# Varying a minibinder against phosphoglycerate mutase

The target was phosphoglycerate mutase from an Acidimicrobiaceae bacterium.

Target sequence: MAATLIIFVRHGKTPTTGTKLPGRAPNLHLSNEGKSQAEIVAKEIENSSSSFLGSKVSAVYASPMERTQETAKPIAKTLNLRLRTLQGLNECDFGDWTGRRLRDLSKLKSWSIIQKQPSSFRFPNGESFTEMQNRMQKTVDKILERHPGETVVCVSHADPIKAILASAVGTPLDLFQRIVVGPCSTSVVLYTKERPLVLTLNSNGNFNGSLSS

Starting binder: SEIEDFLEDFEEEFLDDLSDSNADKEKRINQYMRDAEHQVEYLLKEDGKDDEELLEEVRELIEELKEKLLNGDDGDVEEDFKEFMEEMMALLKR

Predicted structure:
Amino acid sequence: MAATLIIFVRHGKTPTTGTKLPGRAPNLHLSNEGKSQAEIVAKEIENSSSSFLGSKVSAVYASPMERTQETAKPIAKTLNLRLRTLQGLNECDFGDWTGRRLRDLSKLKSWSIIQKQPSSFRFPNGESFTEMQNRMQKTVDKILERHPGETVVCVSHADPIKAILASAVGTPLDLFQRIVVGPCSTSVVLYTKERPLVLTLNSNGNFNGSLSS
Amino acid sequence: SEIEDFLEDFEEEFLDDLSDSNADKEKRINQYMRDAEHQVEYLLKEDGKDDEELLEEVRELIEELKEKLLNGDDGDVEEDFKEFMEEMMALLKR
Repeated sequence: MAATLIIFVRHGKTPTTGTKLPGRAPNLHLSNEGKSQAEIVAKEIENSSSSFLGSKVSAVYASPMERTQETAKPIAKTLNLRLRTLQGLNECDFGDWTGRRLRDLSKLKSWSIIQKQPSSFRFPNGESFTEMQNRMQKTVDKILERHPGETVVCVSHADPIKAILASAVGTPLDLFQRIVVGPCSTSVVLYTKERPLVLTLNSNGNFNGSLSS
Repeated sequence: SEIEDFLEDFEEEFLDDLSDSNADKEKRINQYMRDAEHQVEYLLKEDGKDDEELLEEVRELIEELKEKLLNGDDGDVEEDFKEFMEEMMALLKR
């Protein structure tokens, strides 16, 4: 079976980035900065598409949330591909914690469990982190079956992307938060018959800029 | 249209997930139908077709499909989707 390259893109910034746990709450859109990030990453993917496996990007998938759809639209447009939606790429279902402020949540005793042992935690009326990771893995497996020898973009959220990257490198789920995935970052995994290979992690295309500032 | 493309992708993903022997079928149906409703309404609003009468008709079609999927025997899920798609496309063309 021919290898598949997946470019994972985290959605761009929203007004609540870093302050609330938005989960699957509706009506959260990209900020102006987030929209600019989406345009930049679309251009970066277009400029790089012939470098990966010598093949064009053949599909663009996104989570159904507004912020991921809005991030994916300029990518799909620039590549002349229709945007496809996969519910399996959705954010973790944070259940009763959806929409709450991070500073309030960080005071809960269960917050420590999430930071140290996420595999032991289920959001009340939501998903466990284990369920989220398994869902993301099943979604990736379906994409691999559909796209042998191709390059695919998947626009998703921080926690699912961290979870699938942890799986790809063999990091236990309890340690998945050690992986940083920033807004509109790209992470690239080559899925071979034998194993996944993480080629790029949390790139914003500005490594030299980060060093000089 | 973007809505038609979304609904085709949604149907494909849903049918694939139904082949999964997971015991949480009702939970997944509820999640899929909630996500579909939000996405269709979002796309309608972006297209400038956000009049409340249309949105209510869209919600009714989605609820109707949801009830068929939750209450129906394991019969013609594909036929239920086909009927839903035909009704939705007819509604959106008016």

All structures and binding effects here were computed rather than measured, and they could be mistaken.

## E12D and E13M

Relative to the starting design, E12D with E13M was predicted to bind far worse. In the binder's first helix, E12 had formed a salt bridge with target R146, while E13 lay against target L86 and Q87 and hydrogen-bonded to the backbone of Q87 and G88. Aspartate has a shorter reach and methionine lacks a carboxylate, so either could have been responsible. The variant could not be docked reliably.

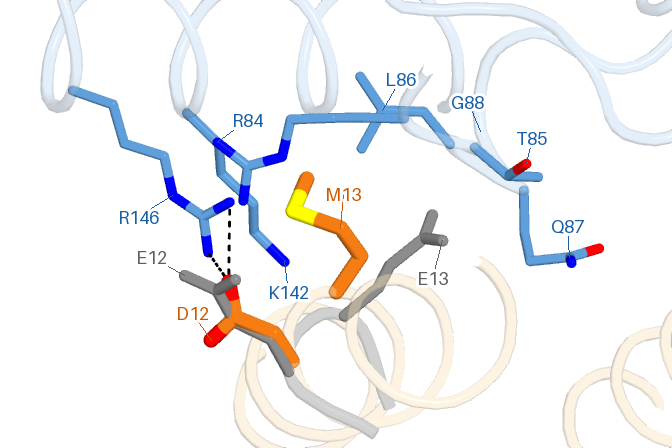
E13M and E12D near target L86, Q87, G88 and R146, with old side chains gray, new ones orange and target residues blue. In every panel, a dashed line is a polar contact in that particular model; the text counts only contacts that most of the models share.

## D5Q and Y42E

D5Q with Y42E made for a worse predicted binder. Binder D5 had contacted target R82, and Y42, in the second helix, had rested on target H29, E66 and E70, hydrogen-bonding to E70. The new pose was uncertain, but replacing a ring with an acid beside those glutamates plausibly added repulsion.

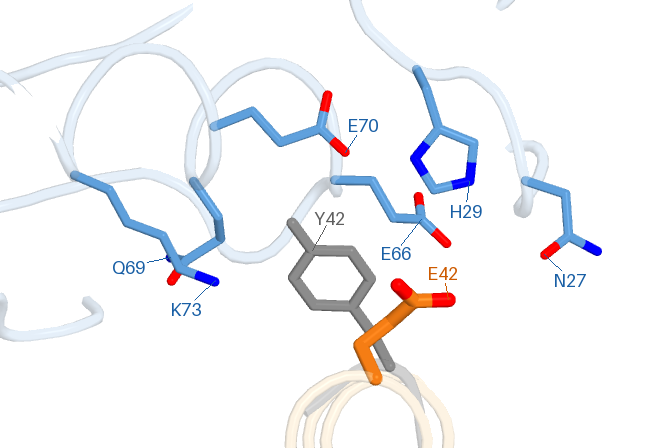
Y42E beside target H29, E66 and E70.

## F6M and L43F

The F6M and L43F variant engaged the target about as strongly as the working design, by prediction. Methionine only grazed target T85, where binder F6 had packed, and F43 merely brushed target Q69 and K73. Neither change was kept.

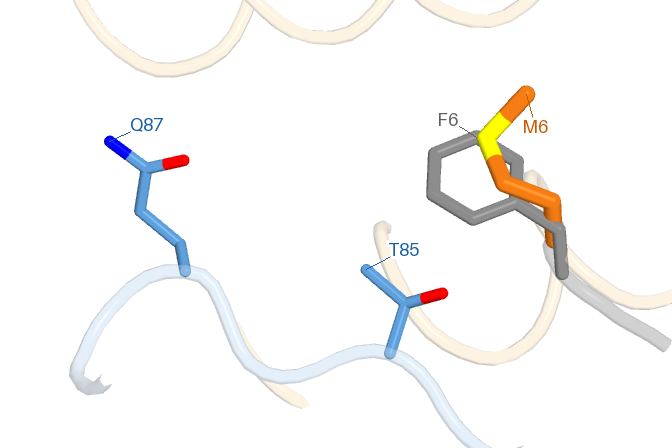
F6M near target T85 and Q87.

## E12A and E13A

Introduced together, E12A and E13A impaired predicted binding and left no dependable pose. Alanine could supply neither the salt bridge to target R146 nor the side-chain hydrogen bonds to the backbone of target Q87 and G88. This again suggested that at least one of these glutamates mattered.

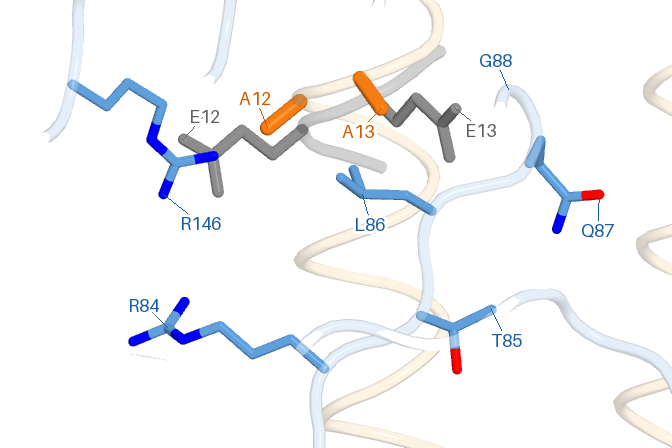
E13A and E12A near target Q87, G88 and R146.

## F6H and D20E

F6H with D20E amounted to a predicted downgrade, with the binder's placement unresolved. Binder F6 had packed against target T85, and D20 had paired with target K138. Since D20E preserved the charge, the more polar ring at position 6 was the likelier cause.

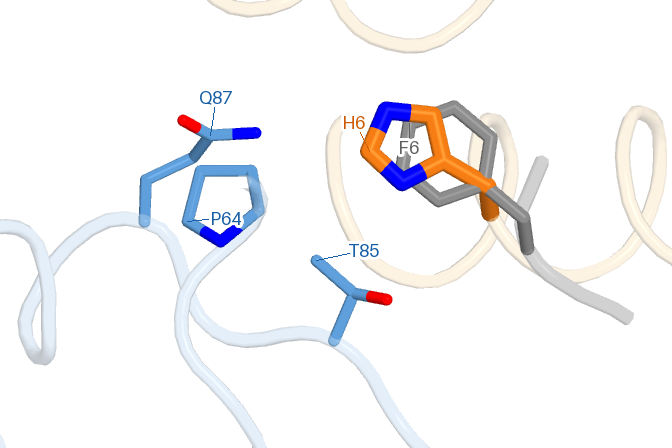
F6H near target P64, T85 and Q87.

## E2V and F6L

The expected effect of E2V with F6L was to weaken binding. Valine could not reproduce binder E2's salt bridge to target K73, and leucine offered target T85 no flat ring. Without a trustworthy pose, the contacts could not distinguish these explanations.

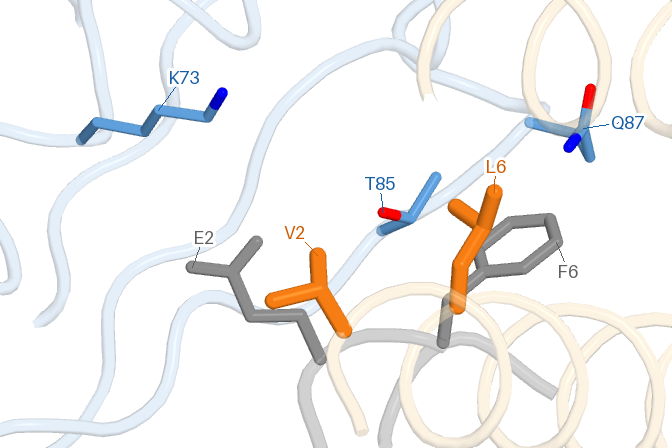
F6L and E2V near target T85 and K73.

## D35S

Relative to the working design, D35S was predicted to bind better. In the second helix, binder D35 had pressed against target P64 and Q87, whereas serine hydrogen-bonded to Q87. A small neutral hydroxyl probably suited this close approach better than a carboxylate, which is costly to shield from water. The change was carried forward.

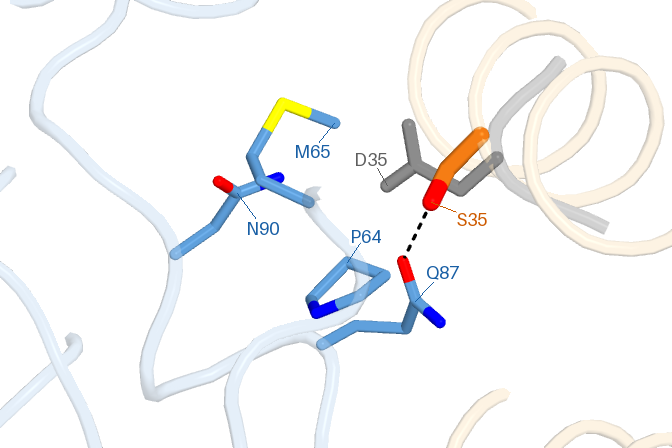
D35S beside target P64 and Q87.

## K27Y and Q31S

K27Y with Q31S made for a better binder in the model. Binder K27 had bonded to target E131 and the G126 backbone, but sat near the like charge of R122. Tyrosine instead lay against target D93 and hydrogen-bonded to it. Binder S31 hydrogen-bonded to target R24, which glutamine had only skimmed. Relief of repulsion and the new bonds may both have helped, and both changes joined the working design.

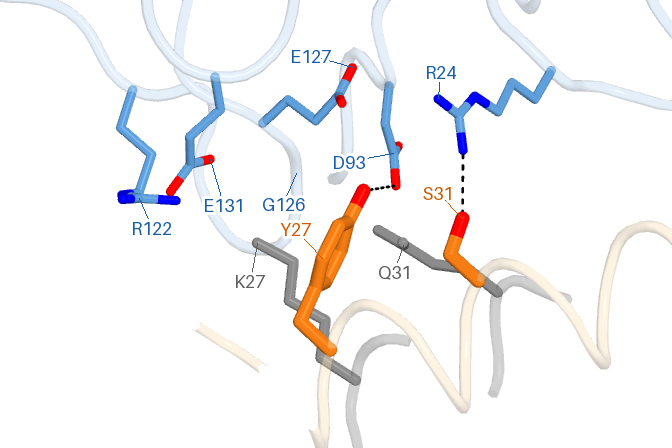
K27Y and Q31S near target R24, D93, R122 and E131.

## F6K and L43Y

The F6K and L43Y variant was predicted to engage the target about as strongly as the working design. Lysine exchanged packing on target T85 for hydrogen bonds to T85 and the L83 backbone. Y43 bonded to target Q69 and leaned on K73, where leucine had made no lasting contact. However, binder S31 and Q39 lost their bonds to target R24 and Q69, perhaps offsetting the gains. The pair was not kept.

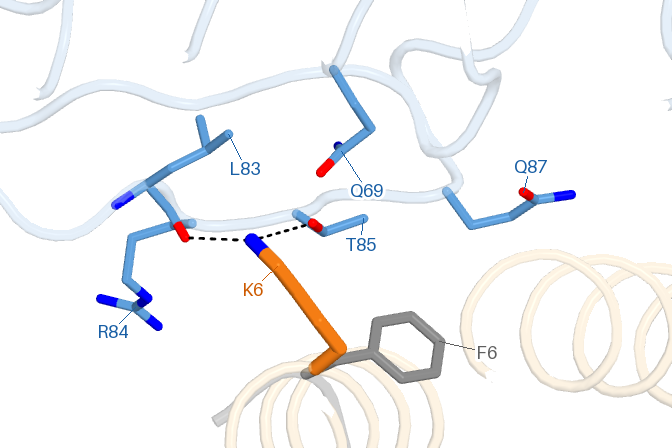
F6K near target L83 and T85.

## F10Y and Y27P

Together, F10Y and Y27P severely impaired predicted binding. Binder F10 had packed against target Q87, which tyrosine scarcely reached. Proline gave up binder Y27's packing and hydrogen bond with target D93, and may also have disturbed the second helix. The two effects could not be separated.

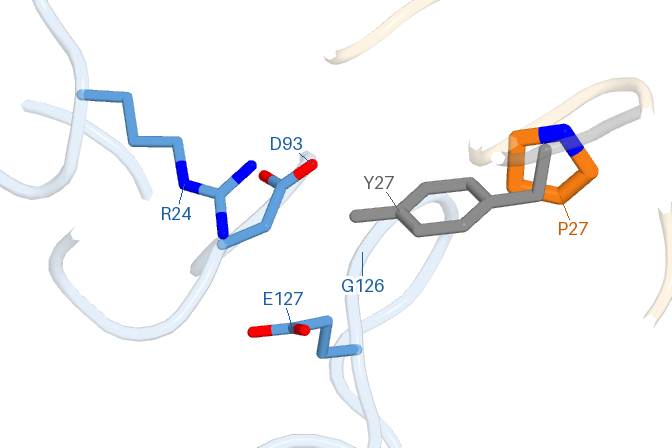
Y27P near target D93 and E127.

## Q39M and K45R

Q39M with K45R was a large predicted upgrade. Binder Q39 had hydrogen-bonded to target Q69, whereas methionine nestled against both P64 and Q69, suggesting that this site suited a flexible nonpolar chain. R45 just brushed target N27, where lysine had made no stable contact. Elsewhere, binder D9 gained packing and a salt bridge with target R84, and S35 settled against P64. Both changes were carried forward, though neither was tested alone.

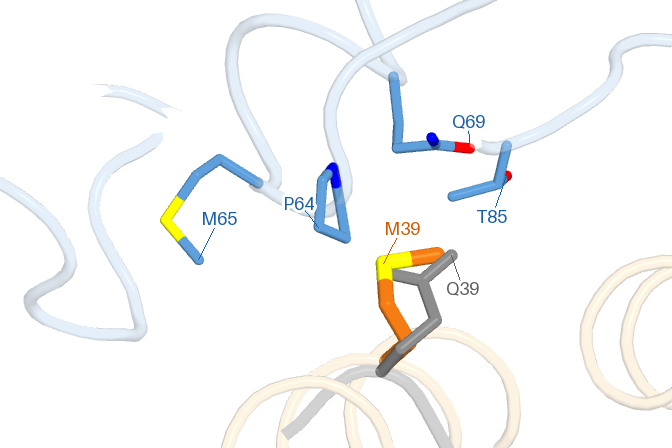
Q39M beside target P64 and Q69.

## F6K and L43Y with M39 and R45 present

On this background, the effect of F6K with L43Y was to weaken predicted binding. As before, binder K6 traded packing on target T85 for bonds to T85 and L83, and Y43 reached target Q69 and K73. Binder Y42 lost its packing on Q69, although other contacts appeared. A previously neutral pair thus need not stay neutral as a design evolves.

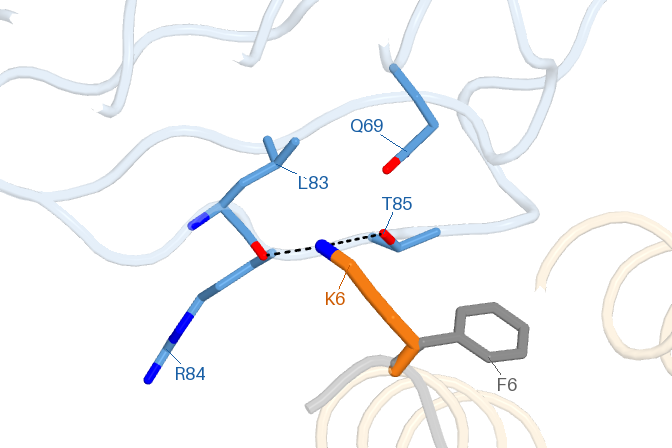
F6K near target L83, R84 and T85.

## F6K and H38T

Relative to the working design, F6K with H38T was expected to bind worse. Binder T38 retained histidine's contact with target P26, and K6 bonded to target Q69, T85 and the L83 backbone. Yet binder D9 lost its salt bridge to target R84, and Y42 its packing on Q69. Lysine's hydrogen bonds apparently brought no net benefit, though T38 may have shared the blame.

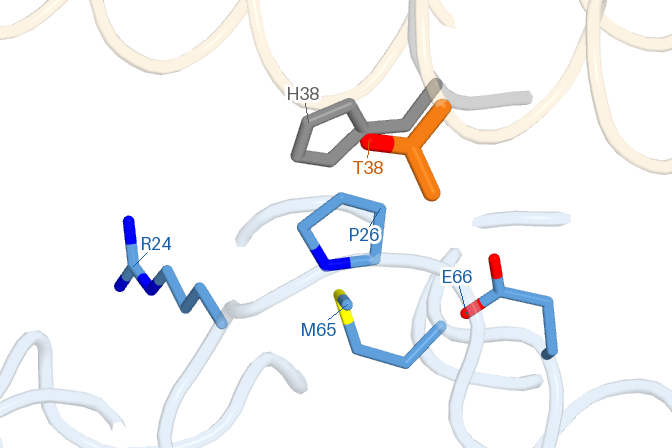
H38T near target P26.

## E13R and E46Q

E13R with E46Q made for a far worse predicted binder, with no reliable pose. Arginine donates hydrogen bonds rather than accepting them, so it probably could not replace binder E13 at the backbone of target Q87 and G88. Neutralizing binder E46 removed a like charge near target E70, but also the means of forming a salt bridge with K73.

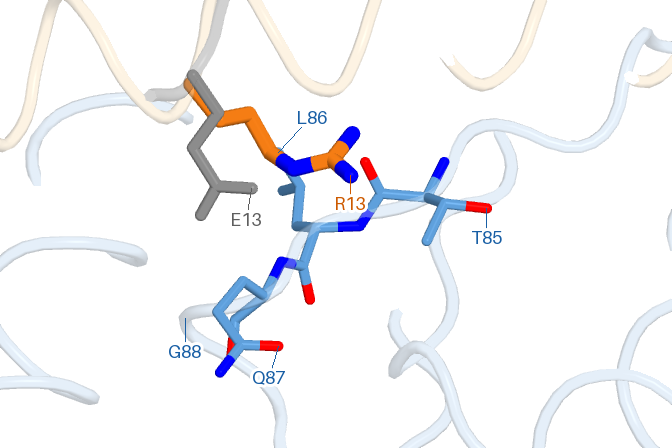
E13R, laid onto the earlier design's pose, near target L86, Q87 and G88.

## D20E and R34M

The D20E and R34M variant matched the working design, more or less, in predicted binding. Binder E20 preserved the salt bridge that aspartate now made with target K142, and position 34 had no persistent target contact with either side chain. Neither change was kept.

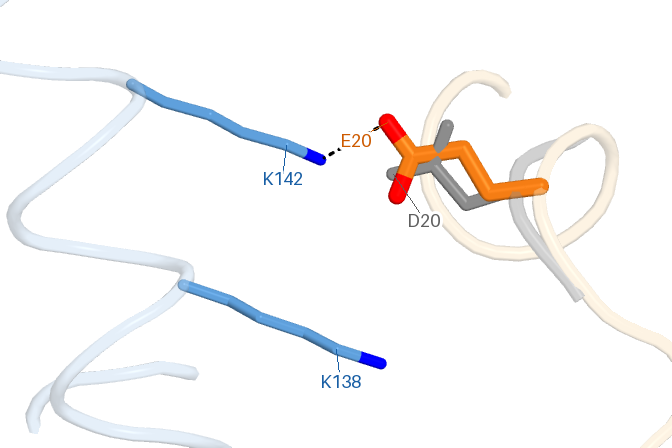
D20E near target K138 and K142.

## L43Y

Introduced alone, L43Y had little effect on predicted binding and was not kept. Unlike leucine, tyrosine bonded to target Q69 and packed against K73, but binder Y42 lost its packing on Q69 and E46 its salt bridge to K73. Contacts seemed mostly to be redistributed. This pointed to F6K as the liability when the pair was tried on this same background.

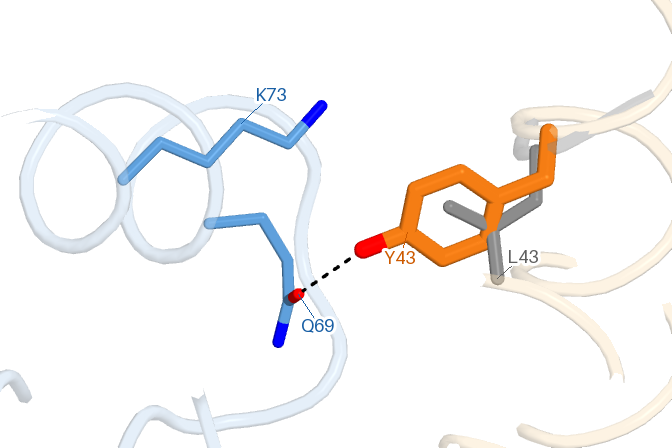
L43Y beside target Q69 and K73.

## The final design

The best design carried K27Y, Q31S, D35S, Q39M and K45R. It was predicted to bind far better than the start, with a confidently modelled interface.

Final binder: SEIEDFLEDFEEEFLDDLSDSNADKEYRINSYMRSAEHMVEYLLREDGKDDEELLEEVRELIEELKEKLLNGDDGDVEEDFKEFMEEMMALLKR

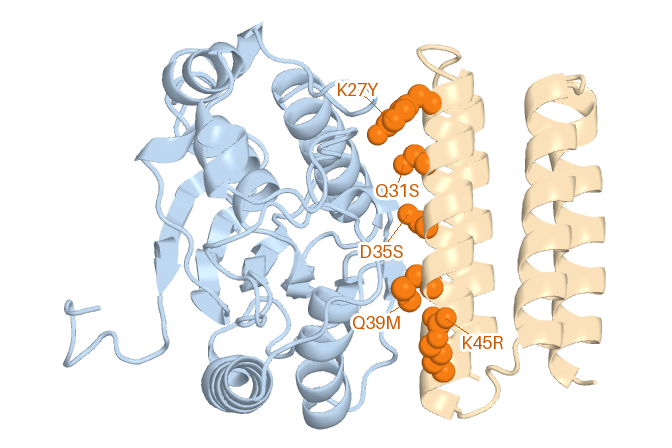
The final complex, with the target pale blue, the binder pale orange and side chains that differ from the start as orange spheres.

## What the target wants

Along the binder's first helix, the predictions favored acids at positions 5, 9, 12, 16 and 20, facing target R82, R84, K142 and R146. Either acid appeared to serve at 20. They also favored glutamate at 13, against the backbone of target Q87 and G88; every variant replacing it fared worse, though each carried another change. Phenylalanine remained the choice at 6, over target T85, with methionine apparently tolerated.

Along the second helix, the predictions favored largely neutral side chains: tyrosine at 27 for target D93, serines at 31 and 35 for target R24 and Q87, methionine at 39 for target P64 and Q69, and tyrosine at 42 over target H29 and E66. Only the serine at 35 was shown to help on its own.

The predictions argued against lysine at 6 and aspartate at 35 and, less directly, against proline at 27 and an acid at 42. Larger rings at 43 brought no predicted gain, even when they added contacts.